The target was a DUF1801 domain-containing protein.

Target sequence: MAVAEKLSVVDIYMDRLQHGRKAEIETLRHLILDAVPGLDEAIKWNAPSFGLGDDRLTMRIHPGDRLQLILHRGAKAGADDFFRFEDPDRIIAWAAPDRGVVTFKDAADLKEKSDVLPEILRRWVACTTR

Starting binder sequence: QNPYVQNEEDLFEEINSLEKMLKDFLKNSIGSPHAELMYELKKEHYNLIVKAYKSFSKKSKYVDKRLKESEKMLKEILKELKKKKQ

Modelled complex:
């Protein structure tokens, strides 16, 4: 007899997800959780979202084969005119000083960006939850 | 000031995506495992879209109509889910 494990909402969502890049989404999900221990995980905007009390990182995975990670400040968006974040690797497309988008064009692009992304995400969460 | 939906183009993209998913759900997913949870996630997505739309300064009869149609589909899905609980 199998003992029922408690699955999170995100576990159930991912299990049922029909997406051509599902394996890459799982890879990105685990990269984020490993990089910043203690993040809350939820589904927002029909995609995995991560934060501490309020969301800071939200995936955009629809429509089609889209895979993006949005760096944002949730309810605090736009609250600090002097907010700046250093992106020396230039992998973030900025829509505002406190809202950026990392796009993953394909599996090779995800693998390449995975070298620098954990450090970026640690700084992002630390800078935006002070 | 919505961190996900920044402009009208984003809003239409989310509306289009939700409509497609609701139509597919009603056709294919009512009897599937975890259908009730998946419904709640679609309802939450709808609520987030409505909240984003309300933050825009200008109302649109077109958007109002699209959102009413999505709400109608959500109600139909819930009705079908309740039938399957017997």
């Amino acid at each position: 007899m199998a003992v029922a494990e408690k699955l999170s909402v995100v576990d159930i969502y991912m299990d049922r997800l029909q997406h051509g890049r599902k394996a890459e989404i799982e890879t990105l999900r685990h990269l984020i959780l490993d990089a910043v221990p203690g993040l809350d995980e939820a589904i927002k905007w029909n995609a995995p979202s991560f934060g501490l009390g309020d969301d800071r990182l939200t995936m955009r995975i629809h429509p089609g084969d889209r895979l993006q990670l949005i760096l944002h400040r949730g309810a605090k968006a736009g609250a600090d005119d002097f907010f700046r974040f250093e992106d020396p690797d230039r992998i973030i497309a900025w829509a505002a000083p406190d809202r950026g988008v990392v796009t993953f064009k394909d599996a090779a692009d995800l693998k390449e960006k995975s070298d620098v992304l954990p450090e970026i995400l640690r700084r992002w969460v630390a800078c935006t939850t002070r | 000031q919505n961190p996900y939906v920044q402009n009208e183009e984003d809003l239409f993209e989310e509306i289009n995506s939700l409509e497609k998913m609701l139509k597919d759900f009603l056709k294919n997913s009512i009897g599937s495992p975890h259908a009730e949870l998946m419904y709640e996630l679609k309802k939450e997505h709808y609520n987030l879209i409505v909240k984003a739309y309300k933050s825009f300064s200008k109302k649109s009869k077109y958007v109002d109509k699209r959102l009413k149609e999505s709400e109608k589909m959500l109600k139909e899905i819930l009705k079908e889910l309740k039938k399957k609980k017997q």

All structures and outcomes were computed rather than measured, with each effect judged by comparing predicted interfaces.

## Round 1: Met38

The starting binder served as the first template, the best design so far, and changing its Met38 to Tyr lowered computed binding. In helix 2, the methionine had rested against target Arg16, whereas the tyrosine met target Ile12 and the binder shifted. Binder Leu18, Met21 and Asp24 found new contacts, but binder Pro3 lost target His72, and binder Tyr4 lost target Trp45 and Thr58. The rigid ring may have fitted only at the expense of the binder's N-terminal loop.

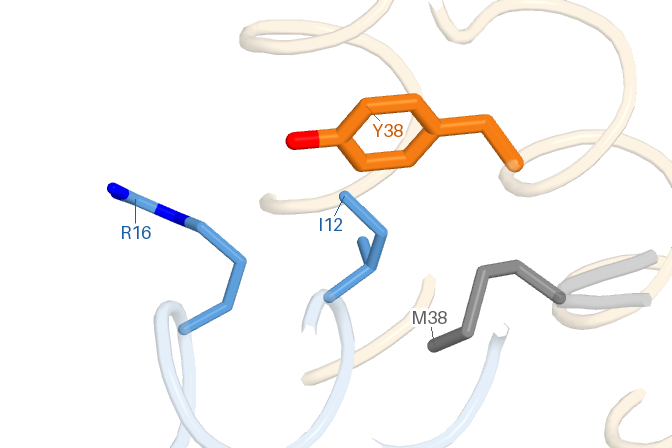
Binder Met38 (gray) to Tyr (orange) near target Ile12 and Arg16 (blue), with the old binder laid onto the new pose. In every panel, a dashed line is a polar contact in that particular model; the description keeps to bonds found in a majority of the models.

## Round 2: Met21

The substitution of Met21 to Phe, in binder helix 1, sent computed binding sharply down. The methionine had lain against target Asn46. The variant could not be placed on the target with confidence, so no new contacts were available to explain the loss.

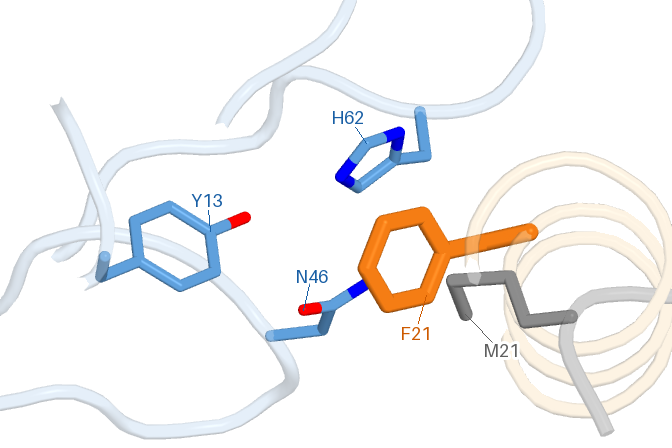
Binder Met21 to Phe near target Tyr13, Asn46 and His62, with the variant laid onto the earlier pose.

## Round 3: Leu37

Computed binding went down on changing Leu37 to Asn in binder helix 2. The leucine had spanned Val9 and Ile12 on a target helix, while the asparagine reached only Ile12. Binder His45 also lost target Asn46, although binder Asn2 and Met38 gained contacts. A small polar amide was probably a poor cover for this hydrophobic patch.

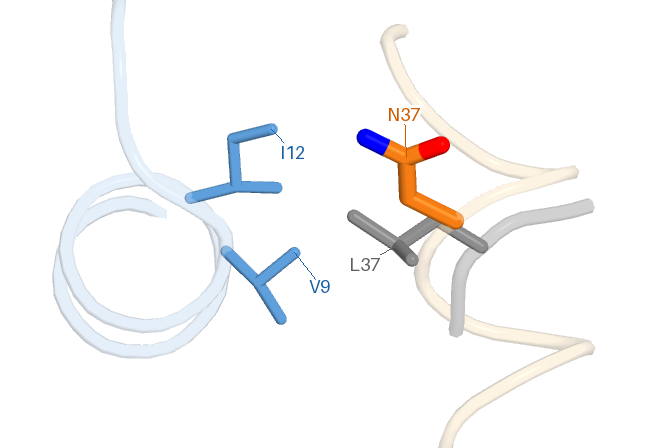
Binder Leu37 to Asn, with target Val9 and Ile12.

## Round 4: Ile49

Trimming Ile49 to Ala in binder helix 2 reduced computed binding. Both residues only grazed target Trp45, so direct contact did not explain the result. Binder Tyr4 lost its backbone hydrogen bond to target Arg60, suggesting that the isoleucine supported the interface indirectly.

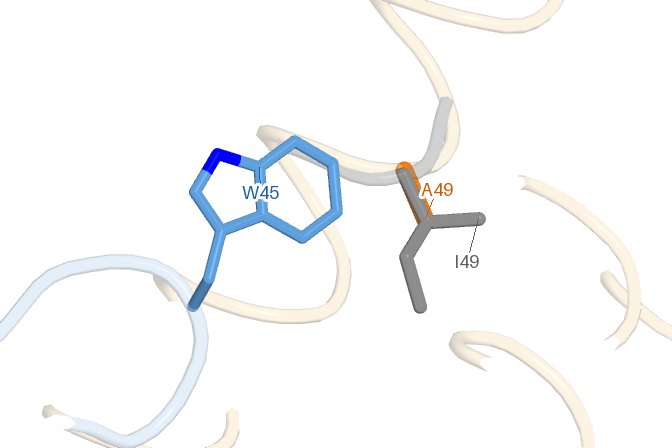
Binder Ile49 to Ala, with target Trp45.

## Round 5: Val5 and Glu13

Val5 to Met in the binder's N-terminal loop came together with Glu13 to Asp in helix 1, and computed binding fell. The methionine kept the valine's contact with target Trp45. The shorter aspartate retained the salt bridge to target Arg66 and added one to target Arg60, but no longer lay against target Pro63. Meanwhile, binder Tyr4 lost its hydrogen bonds to target Arg60 and the backbone of target Met59. These losses may have outweighed the new ion pair, though neither substitution could be blamed individually.

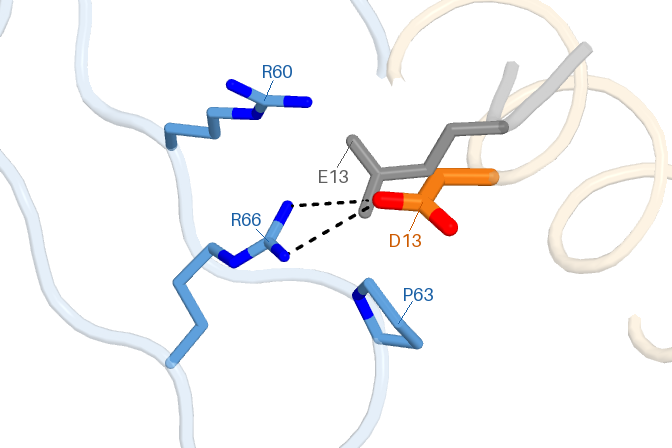
Binder Glu13 to Asp, with target Arg60, Pro63 and Arg66.

## Round 6: Ser17

Changing Ser17 to Thr in binder helix 1 raised computed binding. The serine had scarcely reached His62, in a target loop, whereas the threonine settled against it. Binder Met21 also gained contact with that histidine, and binder Asn2 with target Trp45. The added methyl group plausibly filled a small gap while preserving the hydroxyl. This variant became the template.

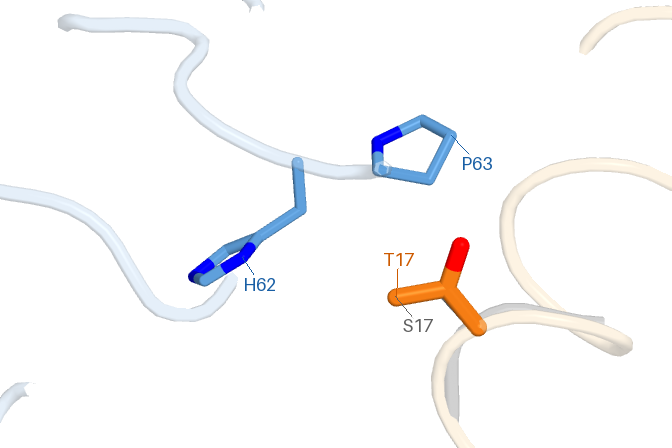
Binder Ser17 to Thr, with target His62 and Pro63.

## Round 7: Met21

Met21 to Phe was repeated on the template carrying Thr17, and computed binding dropped steeply. The methionine had touched target Asn46 and His62; the phenylalanine kept Asn46 but exchanged His62 for target Tyr13. The binder shifted, bringing its Ile15 and Leu18 onto target Trp45 while its Tyr4 and Val5 came away. Together with round 2, this suggested that the site accommodated a flexible chain much more readily than a phenyl ring.

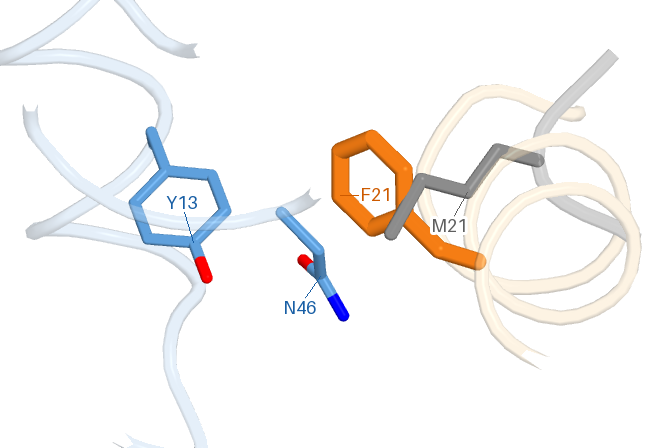
Binder Met21 to Phe near target Tyr13 and Asn46, with the old binder laid onto the new pose.

## Round 8: Leu37

With Leu37 to Arg in binder helix 2, computed binding declined. The arginine stayed against target Val9 but gave up target Ile12, the reverse of the asparagine in round 3. Leucine's branched, nonpolar side chain appeared better suited to covering both.

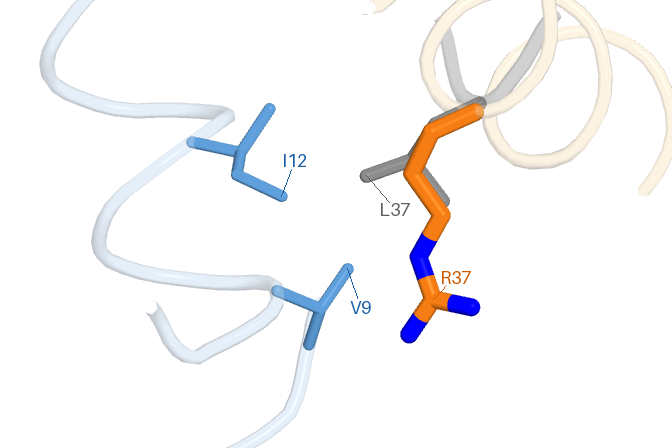
Binder Leu37 to Arg, with target Val9 and Ile12.

## Round 9: Gln1

At the binder's N-terminus, Gln1 to Met brought computed binding down. The glutamine had brushed target Gly74 and Ala77, and the methionine made no lasting contact with the target. Elsewhere, binder Glu44 came against target Lys44. These small differences did not clearly account for the decline.

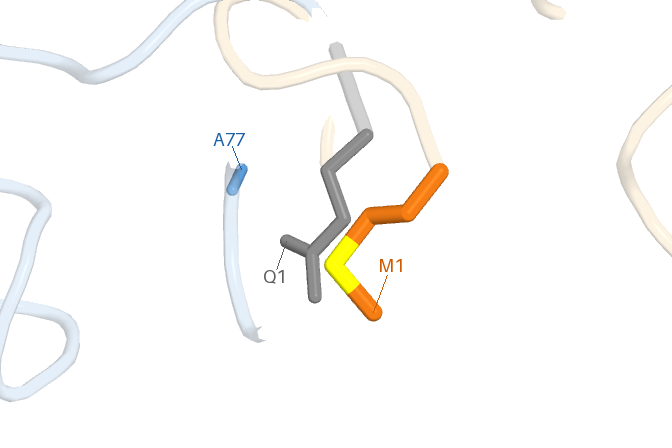
Binder Gln1 to Met, with target Ala77.

## Round 10: Glu14

Shortening Glu14 to Asp in binder helix 1 lowered computed binding. In the template, the glutamate lay against target Trp45 and formed a salt bridge with target Arg60. The aspartate kept only the tryptophan contact, and the arginine paired with binder Asp10 and Glu13 instead. Binder Tyr4 lost its hydrogen bond to the backbone of target Met59, so the rearranged charges may have unsettled the binder's loop.

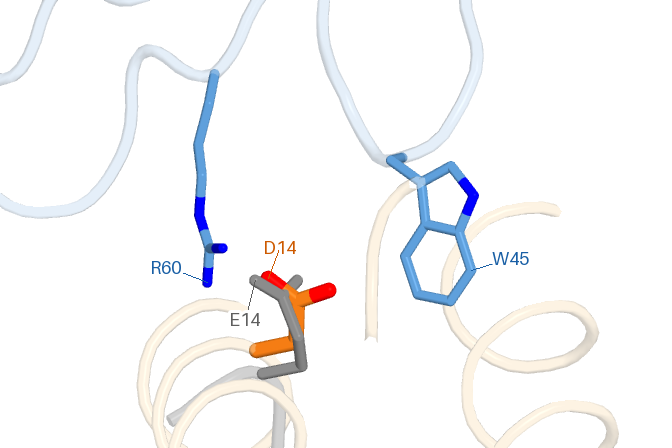
Binder Glu14 to Asp, with target Trp45 and Arg60.

## Round 11: Pro33

A large fall in computed binding followed Pro33 to Ala, in the loop between binder helices 1 and 2. The proline had only skimmed target Arg16 in this template, and the alanine had no consistent partner. The binder nevertheless shifted, gaining contacts through its Leu18, Met21 and His34, while its Pro3 lost target His72 and its Tyr4 lost target Thr58 and the backbone hydrogen bond to target Arg60. Proline restricts the backbone, and it probably mattered here by shaping the turn between the helices.

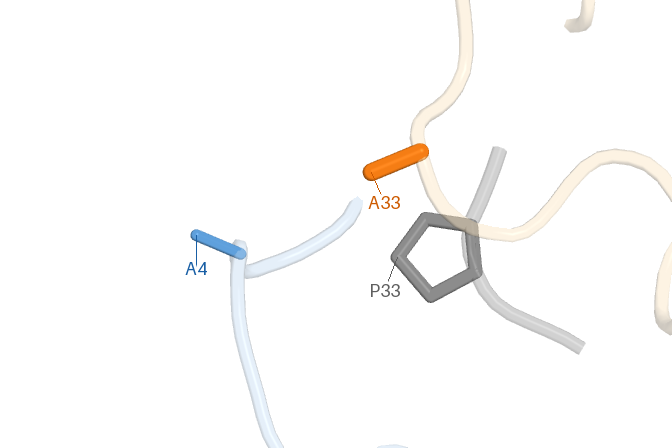
Binder Pro33 to Ala near target Ala4, with the old binder laid onto the new pose.

## Round 12: His45

Computed binding went far down with His45 to Gln in binder helix 2. The histidine had contacted both Trp45 and Asn46 in a target loop, and the glutamine retained only Asn46. No other contact changed, which suggested that the flat imidazole ring offered the tryptophan a surface that a flexible amide could not replace.

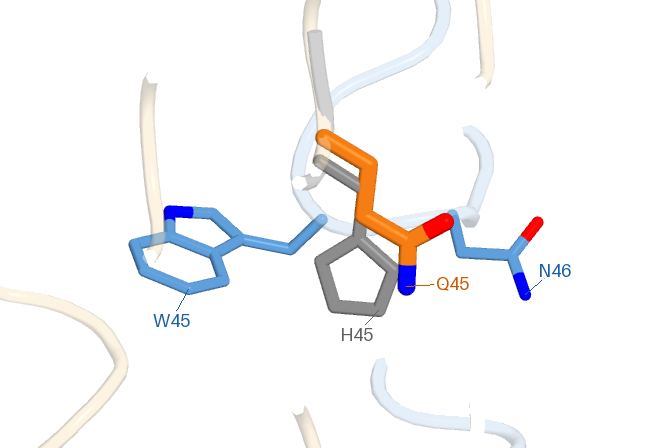
Binder His45 to Gln, with target Trp45 and Asn46.

## Round 13: Pro3 and Glu13

Combining Pro3 to Lys in the binder's N-terminal loop with Glu13 to Met in helix 1 cut computed binding severely. The proline had touched target His72 and made a backbone hydrogen bond to target Arg99, while the glutamate had engaged target Pro63 and Arg66. The variant adopted a different pose, with the lysine just reaching target Pro88 and the methionine grazing target Phe82 and Arg84. Lost loop rigidity, the missing salt bridge or added positive charge near the target's arginines could each have contributed.

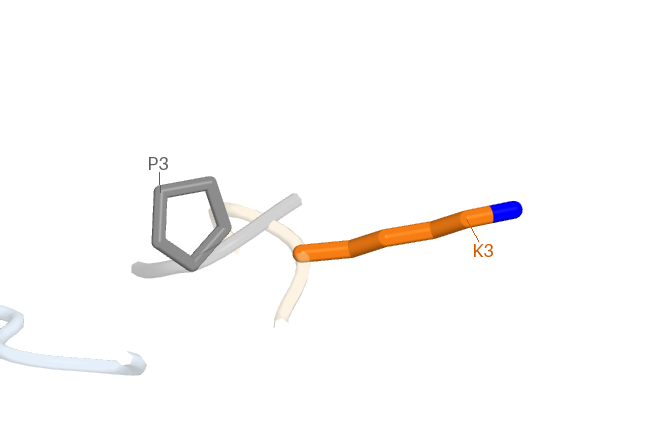
Binder Pro3 to Lys, with the old binder laid onto the new pose and no target residue close enough to draw.

## Round 14: Glu14 and Ser70

Glu14 to Gln in binder helix 1 was paired with Ser70 to Leu in helix 3, and computed binding went up. The glutamine stayed against target Trp45 but lacked the glutamate's salt bridge to target Arg60. Neither residue at position 70 made persistent contact with the target. The contacts therefore did not explain the gain. Leucine may have stabilized its helix, or a neutral amide may have suited the tryptophan, but the effects were not separated. Both substitutions entered the template.

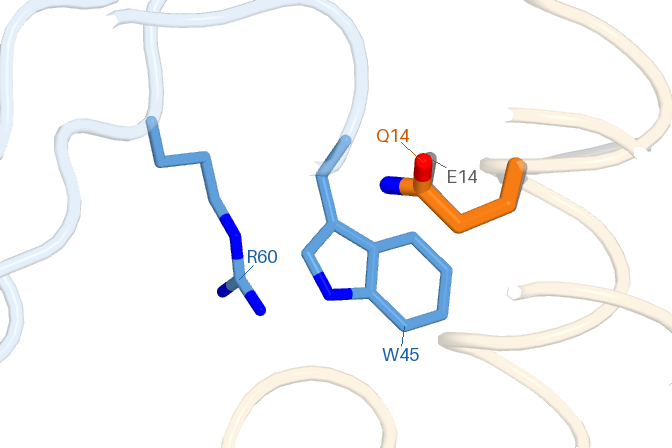
Binder Glu14 to Gln, with target Trp45 and Arg60.

## Round 15: Ser32 and Lys42

Ser32 to Gln in the loop after binder helix 1, together with Lys42 to Ala in helix 2, took computed binding down. The serine's hydrogen bond to target Arg16 gave way to a glancing contact, and the alanine did not reach target Asn46 as the lysine had. Binder Met21 also lost target His62. Either change in side-chain length could have been responsible.

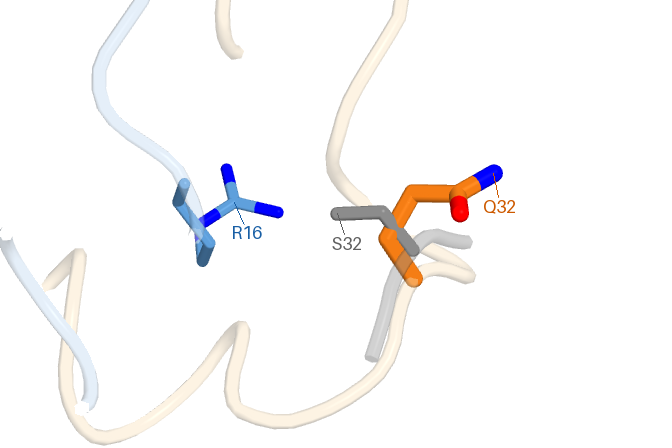
Binder Ser32 to Gln, with target Arg16.

## Round 16: Asp10

Lengthening Asp10 to Glu in binder helix 1 increased computed binding. The aspartate had no stable target partner in the template, whereas the glutamate formed a salt bridge with target Arg60. The extra methylene probably let the charge reach the arginine, which binder position 14 no longer paired with. Binder Tyr4 also gained a hydrogen bond to that arginine and a backbone hydrogen bond to target Arg99, and binder Pro3 met target Gly74. Glu10 was carried forward in the template.

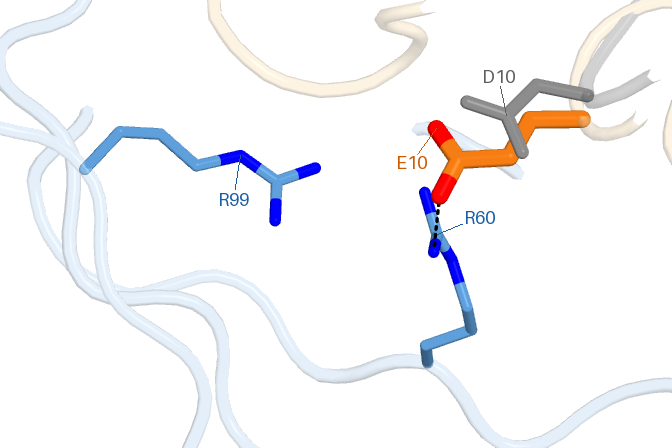
Binder Asp10 to Glu, with target Arg60 and Arg99.

## Round 17: Gln14 and Leu37

When Gln14 to Phe in binder helix 1 accompanied Leu37 to Asp in helix 2, computed binding fell a long way. The phenylalanine kept target Trp45 and also lay against target Arg60, while the aspartate held target Ile12 but lost target Val9. The binder's N-terminal loop rearranged, with its Tyr4 losing hydrogen bonds to target Met59 and Arg60. A charge on the hydrophobic patch and a ring crowding the arginine were both plausible causes, and neither was tested alone.

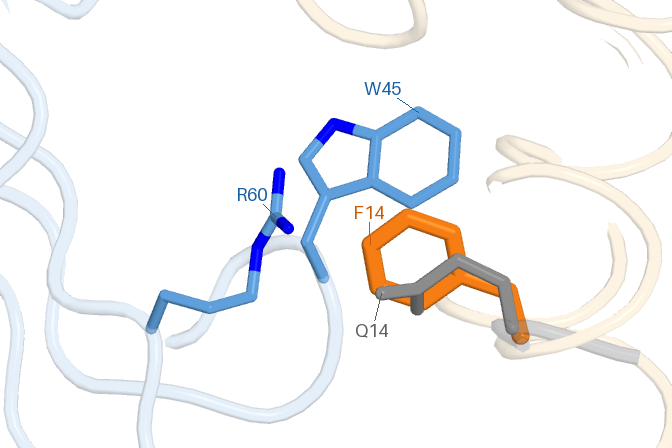
Binder Gln14 to Phe, with target Trp45 and Arg60.

## Round 18: His34

His34 to Lys, in the loop before binder helix 2, left computed binding essentially unchanged. Both side chains rested against target Ile12, although binder Tyr4 lost a hydrogen bond to target Arg60 in the variant. The lysine's aliphatic stem presumably served about as well as the ring. The template kept His34.

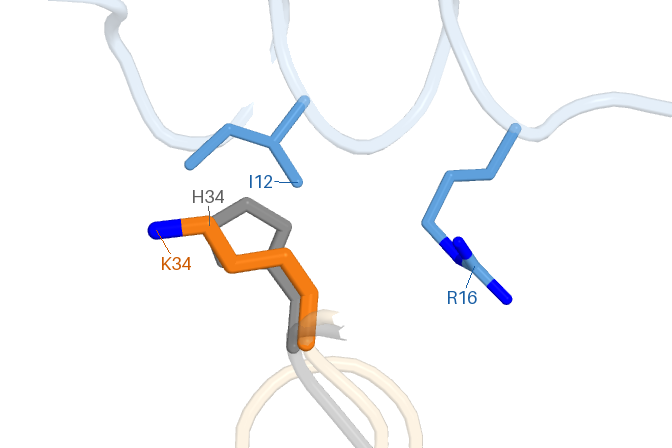
Binder His34 to Lys, with target Ile12 and Arg16.

## The resulting design

The best design was the template from round 16, which carried Asp10 to Glu, Glu14 to Gln, Ser17 to Thr and Ser70 to Leu. Its computed binding was far above that of the starting binder, and its interface was predicted with confidence.

Final binder sequence: QNPYVQNEEELFEQINTLEKMLKDFLKNSIGSPHAELMYELKKEHYNLIVKAYKSFSKKSKYVDKRLKELEKMLKEILKELKKKKQ

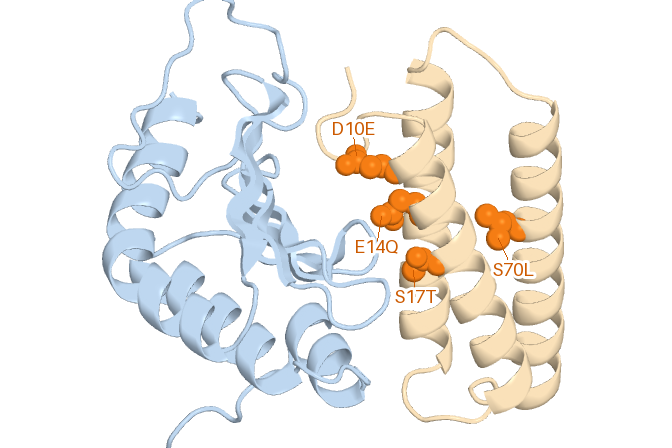
The final complex, with the target in pale blue, the binder in pale orange and the side chains that differ from the start as orange spheres.

## What the predictions favored

The predictions favored a binder whose N-terminal loop stayed seated on the target's strands. Binder Tyr4 was central, lying against target Trp45, Thr58, Arg60 and Ile70 and hydrogen bonding to target Met59, Arg60 and Arg99, with binder Pro3, Val5 and Gln6 alongside. Many substitutions that lowered computed binding disturbed this loop, even from a distance.

In binder helix 1, the preferred residues were long acidic side chains at positions 10 and 13, for target Arg60 and Arg66, a threonine at 17 against target His62, and a flexible methionine at 21. Binder Gln14, beside target Trp45, was favored in combination with Leu70. In helix 2, nonpolar Leu37, Met38 and Leu41 covered the target helix bearing Val9, Ile12 and Tyr13, while the His45 ring and Leu48 met target Trp45. The roles of binder Tyr4, Gln6, Leu41 and Leu48 rested on contacts alone, since none was varied.

On the binder, the predictions disfavored the aromatic rings tried at positions 21 and 38, polar or charged residues at 37, aspartate at 14 and loss of the ring at 45. They also favored keeping Gln1, Ile49 and especially Pro33, despite the limited contact of these side chains with the target.